The starting design is a 120-residue nanobody set against a winged helix-turn-helix domain-containing protein from Bacteroides.

Target sequence: MNEQDFNSALTKIGRILRETREINTRELFSKLSSAHMRIDRESFAFILGWLARDKKISVELRGDNMVISEQSSRYEFSFG

Starting nanobody: QVQLVESGGALVQPGGSLRLSCAASGRTEDIDAMRWYRQAPGKEREWVAYIILLLDVTLYEDSVKGRFTISRDDARNTVYLQMNSLKPEDTAVYYCAADVEEDGRDVLYWGQGTQVTVSS

A model of the two together, with the target as the first chain:
């Protein structure tokens, strides 16, 4: 995956979380695929691990599902 | 509709610093991410820095890591690019861009650019 695809995936993850607030990883991957992203599952897992390690997203196991959500909403921003 | 205006470009000596600004207006609540690009004479436009607004994630092209910092002032709908340790190869027109989704499509809005010249 090249840098442009990586950056585009992050932008779309942010957009999806803004719209849904939380989403399981299966649904997130599906939404990225339907947005015409050329992302494989290994790159997707890397991105999620990287975001979680950097505390940009929260990860919660609910049964067999991994649920992703925005880490904090204290920050107010007028852009998005 | 989003409008972007860059400012802060100047002539600077190698090793110097500059801060570029990109002020957004219009439907700024629809912006997902802000980008800095640059284009040197005779070269293709290349990305420099990204900020994904909801995630507060910043990303940098390898040649600027550690020297450039993208930041935001949400009260002013403005993004900055702090450029330190400037080199002659940083000479370019710097463009701000905003990522917006319109009618299910990804749209980029562009500013007009600001010239940065690094020369002794």
């Amino acid at each position: 995956m090249n840098e442009q695809d990586f950056n585009s995936a992050l932008t779309k993850i942010g957009r999806i979380l803004r719209e849904t607030r939380e989403i399981n990883t299966r649904e997130l991957f599906s939404k990225l695929s339907s947005a015409h992203m050329r992302i494989d599952r290994e790159s997707f897992a890397f991105i999620l691990g990287w975001l979680a390690r950097d505390k940009k997203i929260s990860v919660e196991l609910r049964g067999d599902n991994m649920v992703i959500s925005e880490q904090s909403s204290r920050y107010e921003f007028s852009f998005g | 509709q989003v409008q972007l205006v860059e400012s802060g470009g100047a002539l600077v000596q190698p090793g110097g610093s500059l801060r570029l600004s990109c002020a957004a207006s219009g439907r700024t609540e629809d912006i997902d991410a802000m980008r800095w690009y640059r284009q040197a004479p005779g070269k293709e436009r290349e990305w420099v820095a990204y900020i994904i607004l909801l995630l507060d994630v910043t990303l940098y092209e390898d040649s600027v890591k550690g020297r450039f910092t993208i930041s935001r002032d949400d009260a002013r709908n403005t993004v900055y690019l702090q450029m330190n340790s400037l080199k002659p190869e940083d000479t370019a027109v710097y463009y701000c861009a905003a990522d917006v989704e319109e009618d299910g499509r990804d749209v980029l809005y562009w500013g007009q650019g600001t010239q940065v010249t690094v020369s002794s």

Residues are numbered sequentially along each chain, not by an antibody scheme. The nanobody's CDR2 loop lays hydrophobic side chains across the target's helices, around Leu10, Gly14, Trp50 and Leu51. Aspartates in CDR1 and CDR3 pair with target Lys12, Arg15 and Arg18, while framework and CDR residues gather around Phe79 in the target's tail.

All structures and binding changes here are computed predictions, not laboratory observations. Each variant adds mutations to the best nanobody so far, called the parent.

## Variant 1

Q: What do T28W, E29L and V57Q do? Thr28 grazes the target's tail, Glu29 makes backbone hydrogen bonds with target Arg18 and Ser78, and Val57 rests on target Trp50 and Lys56.

A: The variant is predicted to bind worse. It has no reliable placement on the target, so its contacts are unknown. A polar glutamine may suit the Trp50 surface less well than valine, but any of the mutations could be responsible.

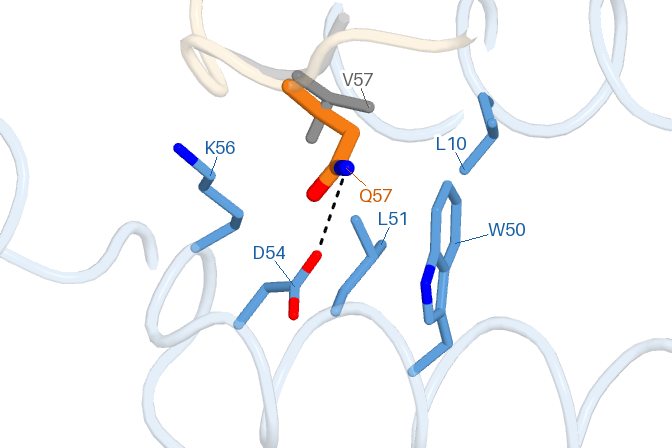
V57Q is shown with the old side chain in gray, the new one in orange, and target residues including Trp50 and Lys56 in blue. These views use one predicted model apiece and draw its polar contacts as dashes; a bond that most other predictions lack is treated as absent in the text.

## Variant 2

Q: How about I52V, L55K and E101I? Ile52 touches target Leu10 and Thr11, Leu55 sits against target Gly14 and Leu51, and Glu101 lies along target Arg15, near the target's like-charged Glu19.

A: The predicted effect is negative, and the binding arrangement becomes uncertain. One plausible cost is putting a charged lysine into the nonpolar spot that Leu55 fills.

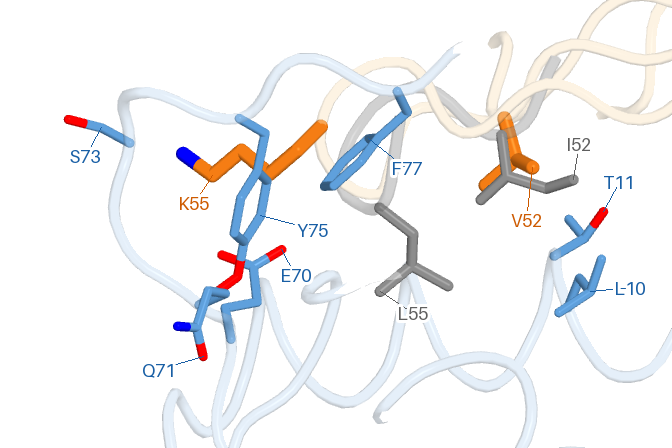
L55K and I52V appear with target residues including Leu10, Thr11 and Glu70.

## Variant 3

Q: What follows from E29S, L55Q and V57W? Glu29 bonds through its backbone to target Arg18 and Ser78, Leu55 meets target Gly14 and Leu51, and Val57 meets target Trp50 and Lys56.

A: This set is predicted to be damaging, with no dependable model of the complex. Position 55 again turns polar, suggesting that even an uncharged amide fits poorly there, though the bulky Trp57 could also contribute.

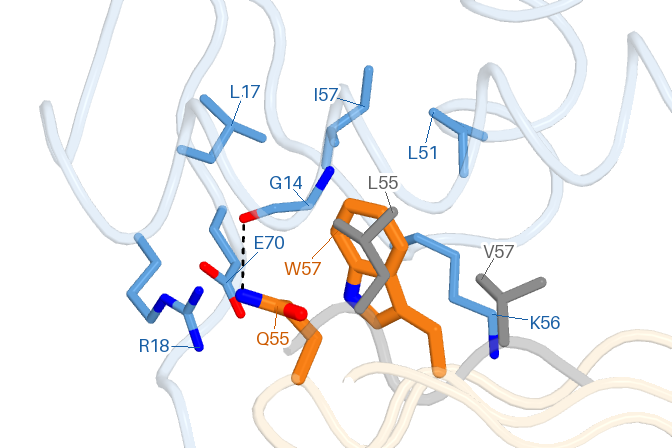
V57W and L55Q are drawn with target residues including Gly14, Leu51 and Lys56.

## Variant 4

Q: What happens with T28V, Y50Q and L55D? Thr28 skims the target's tail, Tyr50 leans on target Asn7, and Leu55 covers target Gly14 and Leu51.

A: The variant is predicted to bind far worse and cannot be placed with confidence. Burying aspartate means stripping water from a charge, a likely penalty at position 55. Losing the Tyr50 ring may add to it.

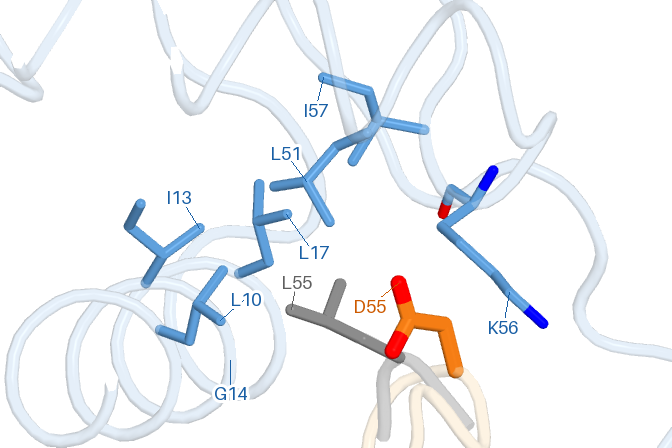
L55D, with the variant laid onto the parent's pose, is shown among target residues including Ile13, Gly14 and Leu51.

## Variant 5

Q: How do D30S and L54F fare? Asp30 only brushes target Arg18, while Leu54 contacts target Gly14, Leu17, Arg18 and Glu70.

A: The pair is predicted to be advantageous, and this variant becomes the parent. Phe54 lies on target Gly14 and Arg18, and Ser30 has no lasting contact. Binder Asn77 moves its hydrogen bond from target Ser78 to the Gly80 backbone, while binder Ile31 loses its bond to target Arg18. A flat ring may cover the helix well where glycine leaves room, but the two mutations cannot be separated.

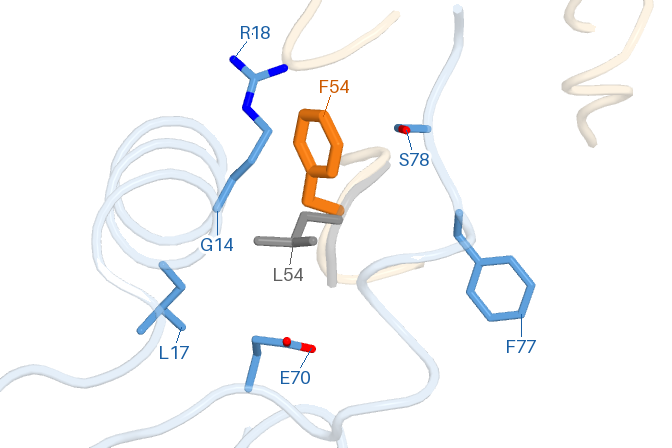
L54F is shown with target residues including Gly14, Leu17 and Arg18.

## Variant 6

Q: What about D32G and D56I? Asp32 forms a salt bridge with target Arg15. Asp56 touches target Arg74 and makes a backbone hydrogen bond to target Lys56.

A: The predicted effect is strongly negative, and no trustworthy complex emerges. Both mutations remove a negative charge beside positive target residues, which probably weakens the attraction.

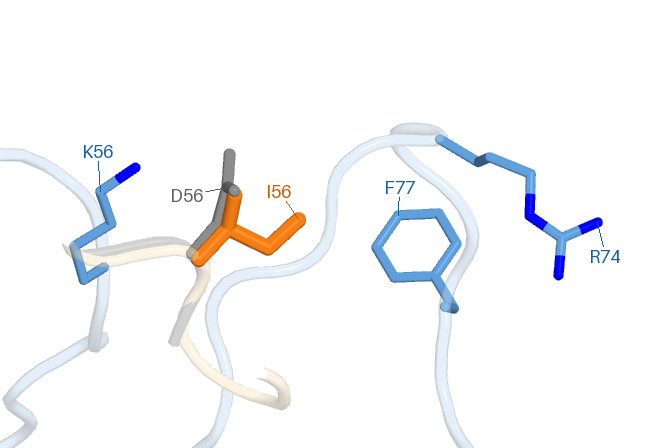
D56I appears with target Lys56, Arg74 and Phe77.

## Variant 7

Q: What comes of F54N and L59V? Phe54 covers target Gly14 and Arg18, and Leu59 nestles among target Phe6, Asn7, Leu10 and Trp50.

A: They are predicted to be tolerated, with no clear gain, so the parent stays. Asn54 hydrogen-bonds to target Glu70 and the Gly14 backbone, while the shorter Val59 scarcely reaches its old neighbors. New polar bonds may offset lost packing.

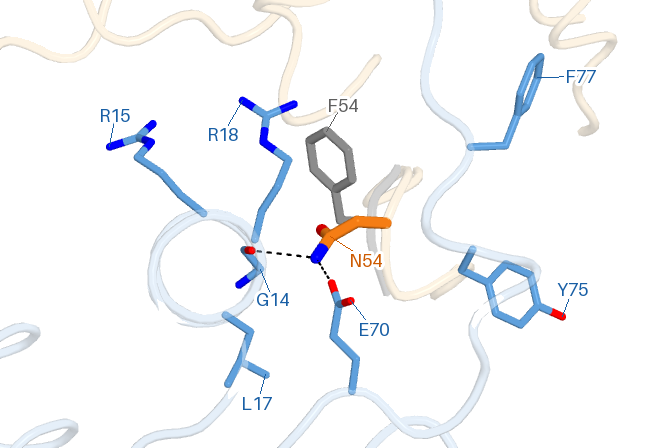
F54N is drawn with target residues including Gly14, Arg18 and Glu70.

## Variant 8

Q: What do D32N, I52F and E101R change? Asp32 and Glu101 both form salt bridges with target Arg15 in this parent, and Ile52 rests on target Leu10 and Thr11.

A: The combination is predicted to be severely damaging, leaving the contacts unresolved. Target Arg15 loses two acidic partners and may be repelled by the new arginine. Phenylalanine could also crowd position 52.

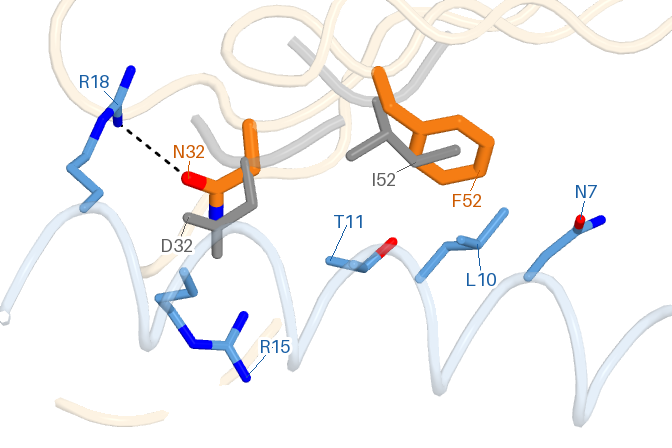
I52F and D32N are shown with target residues including Leu10, Thr11 and Arg15.

## Variant 9

Q: Where do I52Y, L53N and D99T lead? Ile52 touches target Leu10 and Thr11, Leu53 meets target Phe79, and Asp99 sits against target Thr11.

A: The variant is predicted to bind much worse, with no settled position on the target. Another large ring at position 52 hints at limited space, although losing hydrophobic contact with target Phe79 is also a reasonable explanation.

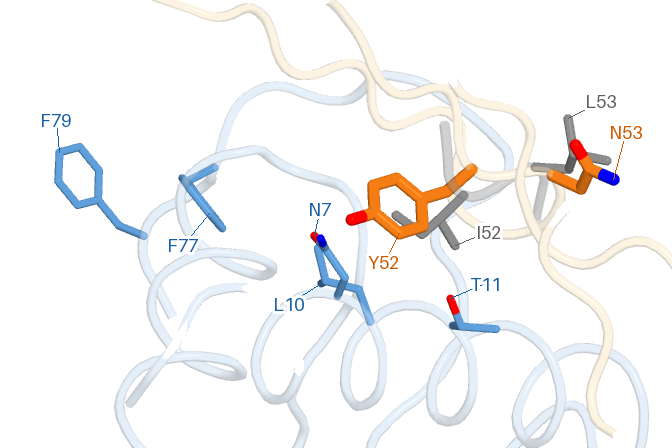
I52Y and L53N appear with target residues including Leu10, Thr11 and Phe79.

## Variant 10

Q: How about M34I, D56N and E101Y? Met34 touches target Phe79, Asp56 contacts target Lys56 and Arg74, and Glu101 pairs with target Arg15.

A: The predicted effect is about neutral, and the parent is kept. Asn56 retains the backbone bond to target Lys56, and Tyr101 lies on target Arg15 without a salt bridge. Ile34 hardly reaches target Phe79, but binder Val79 regains contact with it. Neither acidic side chain seems essential.

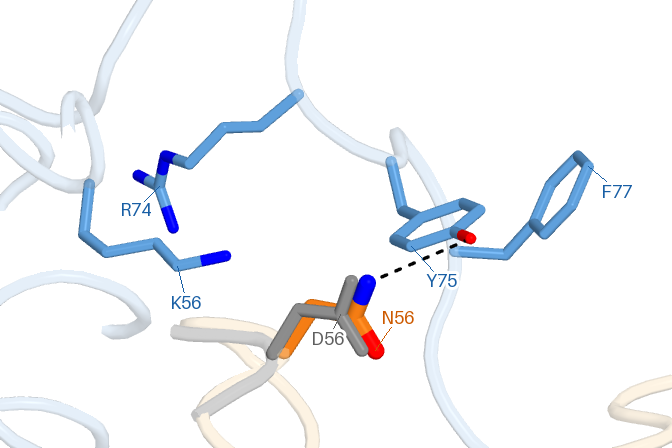
D56N is drawn with target Lys56, Arg74, Tyr75 and Phe77.

## Variant 11

Q: What happens with F54V, L55F and E101Y? Phe54 lies on target Gly14 and Arg18, Leu55 on target Gly14 and Leu51, and Glu101 pairs with target Arg15.

A: The variant is predicted to bind about as well as the parent and is not carried forward. Phe55 reaches target Ile13, Gly14, Leu17, Leu51, Lys56 and Ile57, and Val54 touches target Gly14 and Glu70. That broader packing may be balanced by losses, including the salt bridge at position 101 and hydrogen bonds from binder Asp56 and Asn77.

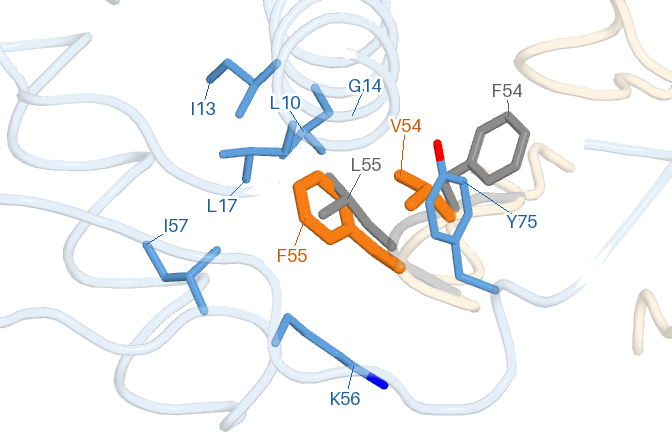
L55F and F54V are shown with target residues including Ile13, Gly14 and Leu17.

## Variant 12

Q: What follows from D32W, Y50Q and D56W? Asp32 pairs with target Arg15, Tyr50 leans on target Asn7, and Asp56 contacts target Lys56 and Arg74.

A: These mutations are predicted to be highly damaging, and the complex is too uncertain to read. Replacing small acids with tryptophans probably sacrifices charge pairing while adding awkward bulk. Y50Q may contribute too.

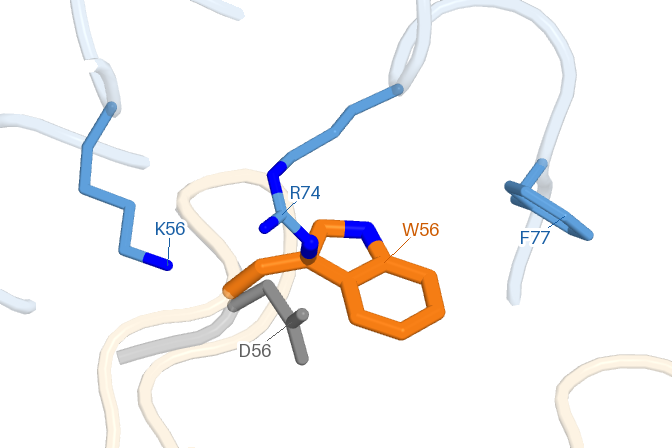
D56W appears with target Lys56, Arg74 and Phe77.

## Variant 13

Q: How do T28W, L53M and L55D fare? Thr28 and Leu53 both touch target Phe79 in this parent, and Leu55 covers target Gly14 and Leu51.

A: The predicted effect is sharply negative, without a reliable binding arrangement. As in variant 4, a charge in the hydrophobic site at position 55 is the natural suspect, though disturbance around target Phe79 is possible.

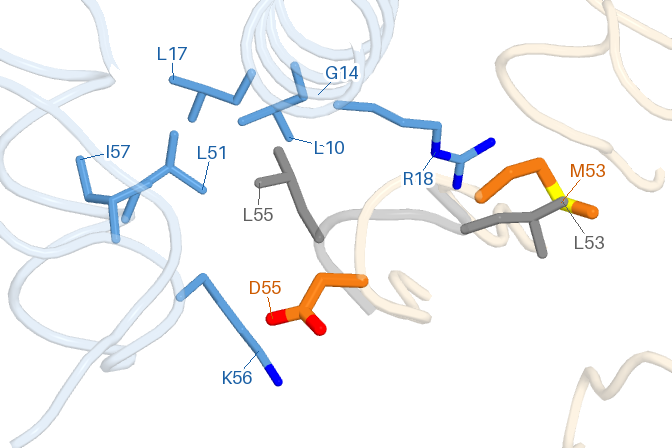
L55D and L53M are drawn with target residues including Gly14, Leu17 and Leu51.

## Variant 14

Q: What do E29N, L55F and D56N do? Glu29 bonds through its backbone to target Arg18, Leu55 meets target Gly14 and Leu51, and Asp56 contacts target Lys56 and Arg74.

A: This variant is predicted to bind better and becomes the parent. Phe55 fills the site lined by target Ile13, Gly14, Leu17, Leu51 and Ile57, and makes a backbone hydrogen bond to target Lys56, which Asn56 now only grazes. Asn29 keeps the bond to target Arg18. Fuller packing is a likely reason, but L55F also appears in the neutral variant 11, so its company, perhaps the neighboring Phe54, seems to matter.

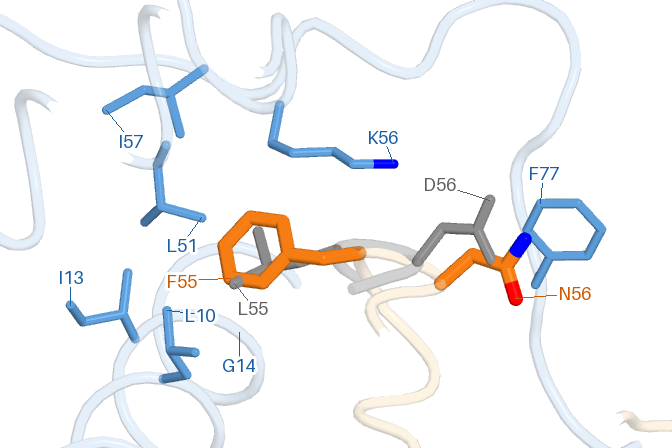
L55F and D56N are shown with target residues including Ile13, Leu51 and Lys56.

## Variant 15

Q: What about M34I, T58K and R105E? Met34 touches target Phe79, while Thr58 and Arg105 have no consistent target contact.

A: The set is predicted to be tolerated, with no clear change, and the parent stands. Lys58 and Glu105 stay off the interface. As Ile34 draws back from target Phe79, binder Val79 again makes contact, possibly compensating.

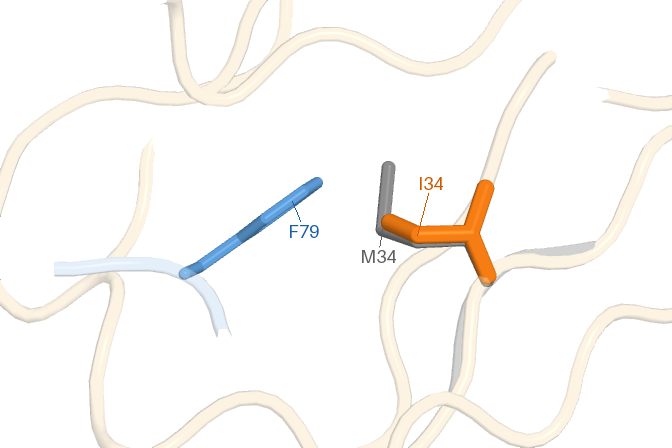
M34I appears with target Phe79.

## Variant 16

Q: What comes of M34I, I52S and R105E? Met34 touches target Phe79, Ile52 rests on target Leu10 and Thr11, and Arg105 has no regular partner on the target.

A: The predicted effect is strongly positive, and all three mutations are kept. Neither Ile34 nor Ser52 holds a steady contact, and Glu105 just brushes target His36. Elsewhere, binder Arg35 gains a hydrogen bond to target Ser8, binder Tyr50 gains one to the backbone of target Asn7, and binder Asp32 reaches target Thr11. Binder Asn29 and Glu101 lose their bonds to the target's arginines.

Variant 15 shares M34I and R105E, so I52S is the likely cause, unless T58K masks a benefit there. A small serine may let the surrounding residues settle against the target helix.

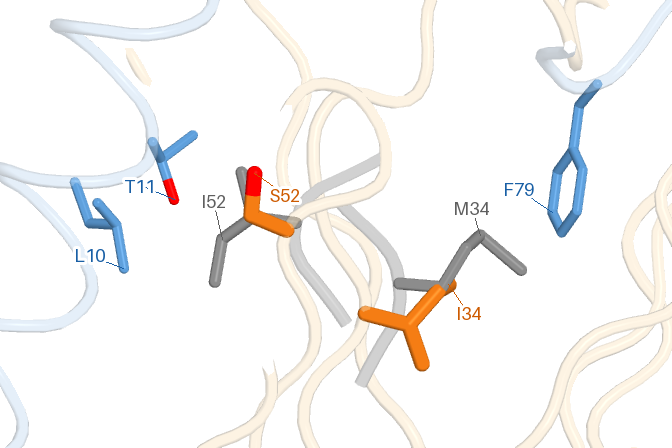
I52S and M34I are drawn with target Leu10, Thr11 and Phe79.

## The resulting design

Variant 16 is the best overall, carrying E29N, D30S, M34I, I52S, L54F, L55F, D56N and R105E. It is predicted to bind far better than the starting design, with moderate confidence in the modelled interface.

Final nanobody: QVQLVESGGALVQPGGSLRLSCAASGRTNSIDAIRWYRQAPGKEREWVAYISLFFNVTLYEDSVKGRFTISRDDARNTVYLQMNSLKPEDTAVYYCAADVEEDGEDVLYWGQGTQVTVSS

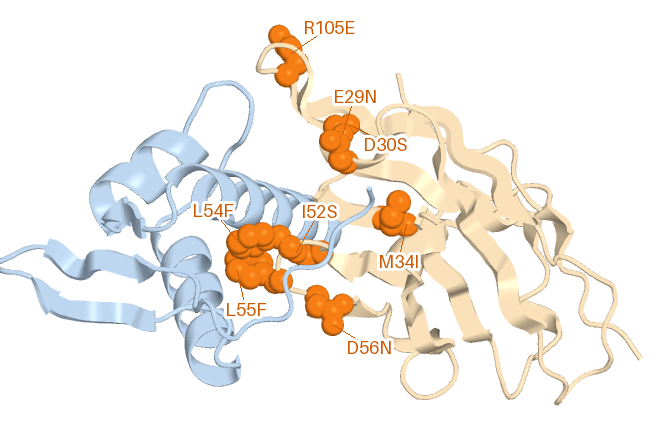
The whole final complex shows the target in pale blue, the binder in pale orange, and side chains that differ from the start as orange spheres.

## What this target wants

The predictions favor a hydrophobic center in CDR2. Binder position 55 suits leucine or phenylalanine, with the ring reaching further into the site around target Ile13, Leu17 and Leu51. Binder Val57 and Leu59 cover target Trp50, while binder Ala24, Ile31 and Leu53 surround target Phe79. Position 54 looks more permissive: the best design has phenylalanine, but asparagine and valine appear in neutral variants.

They also favor a small serine at position 52, with binder Arg35, Tyr37, Trp47 and Tyr50 hydrogen-bonding along the target's first helix. Acidic side chains at binder positions 32 and 106 complement target Lys12, Arg15 and Arg18, whereas the charges at positions 56 and 101 seem dispensable.

The predictions argue against polar or charged residues at binder position 55, aromatic rings at 52, bulky hydrophobic residues at 56, and replacing Asp32 or Tyr50. Each of these comes bundled with other mutations, so they are recurring patterns rather than isolated effects.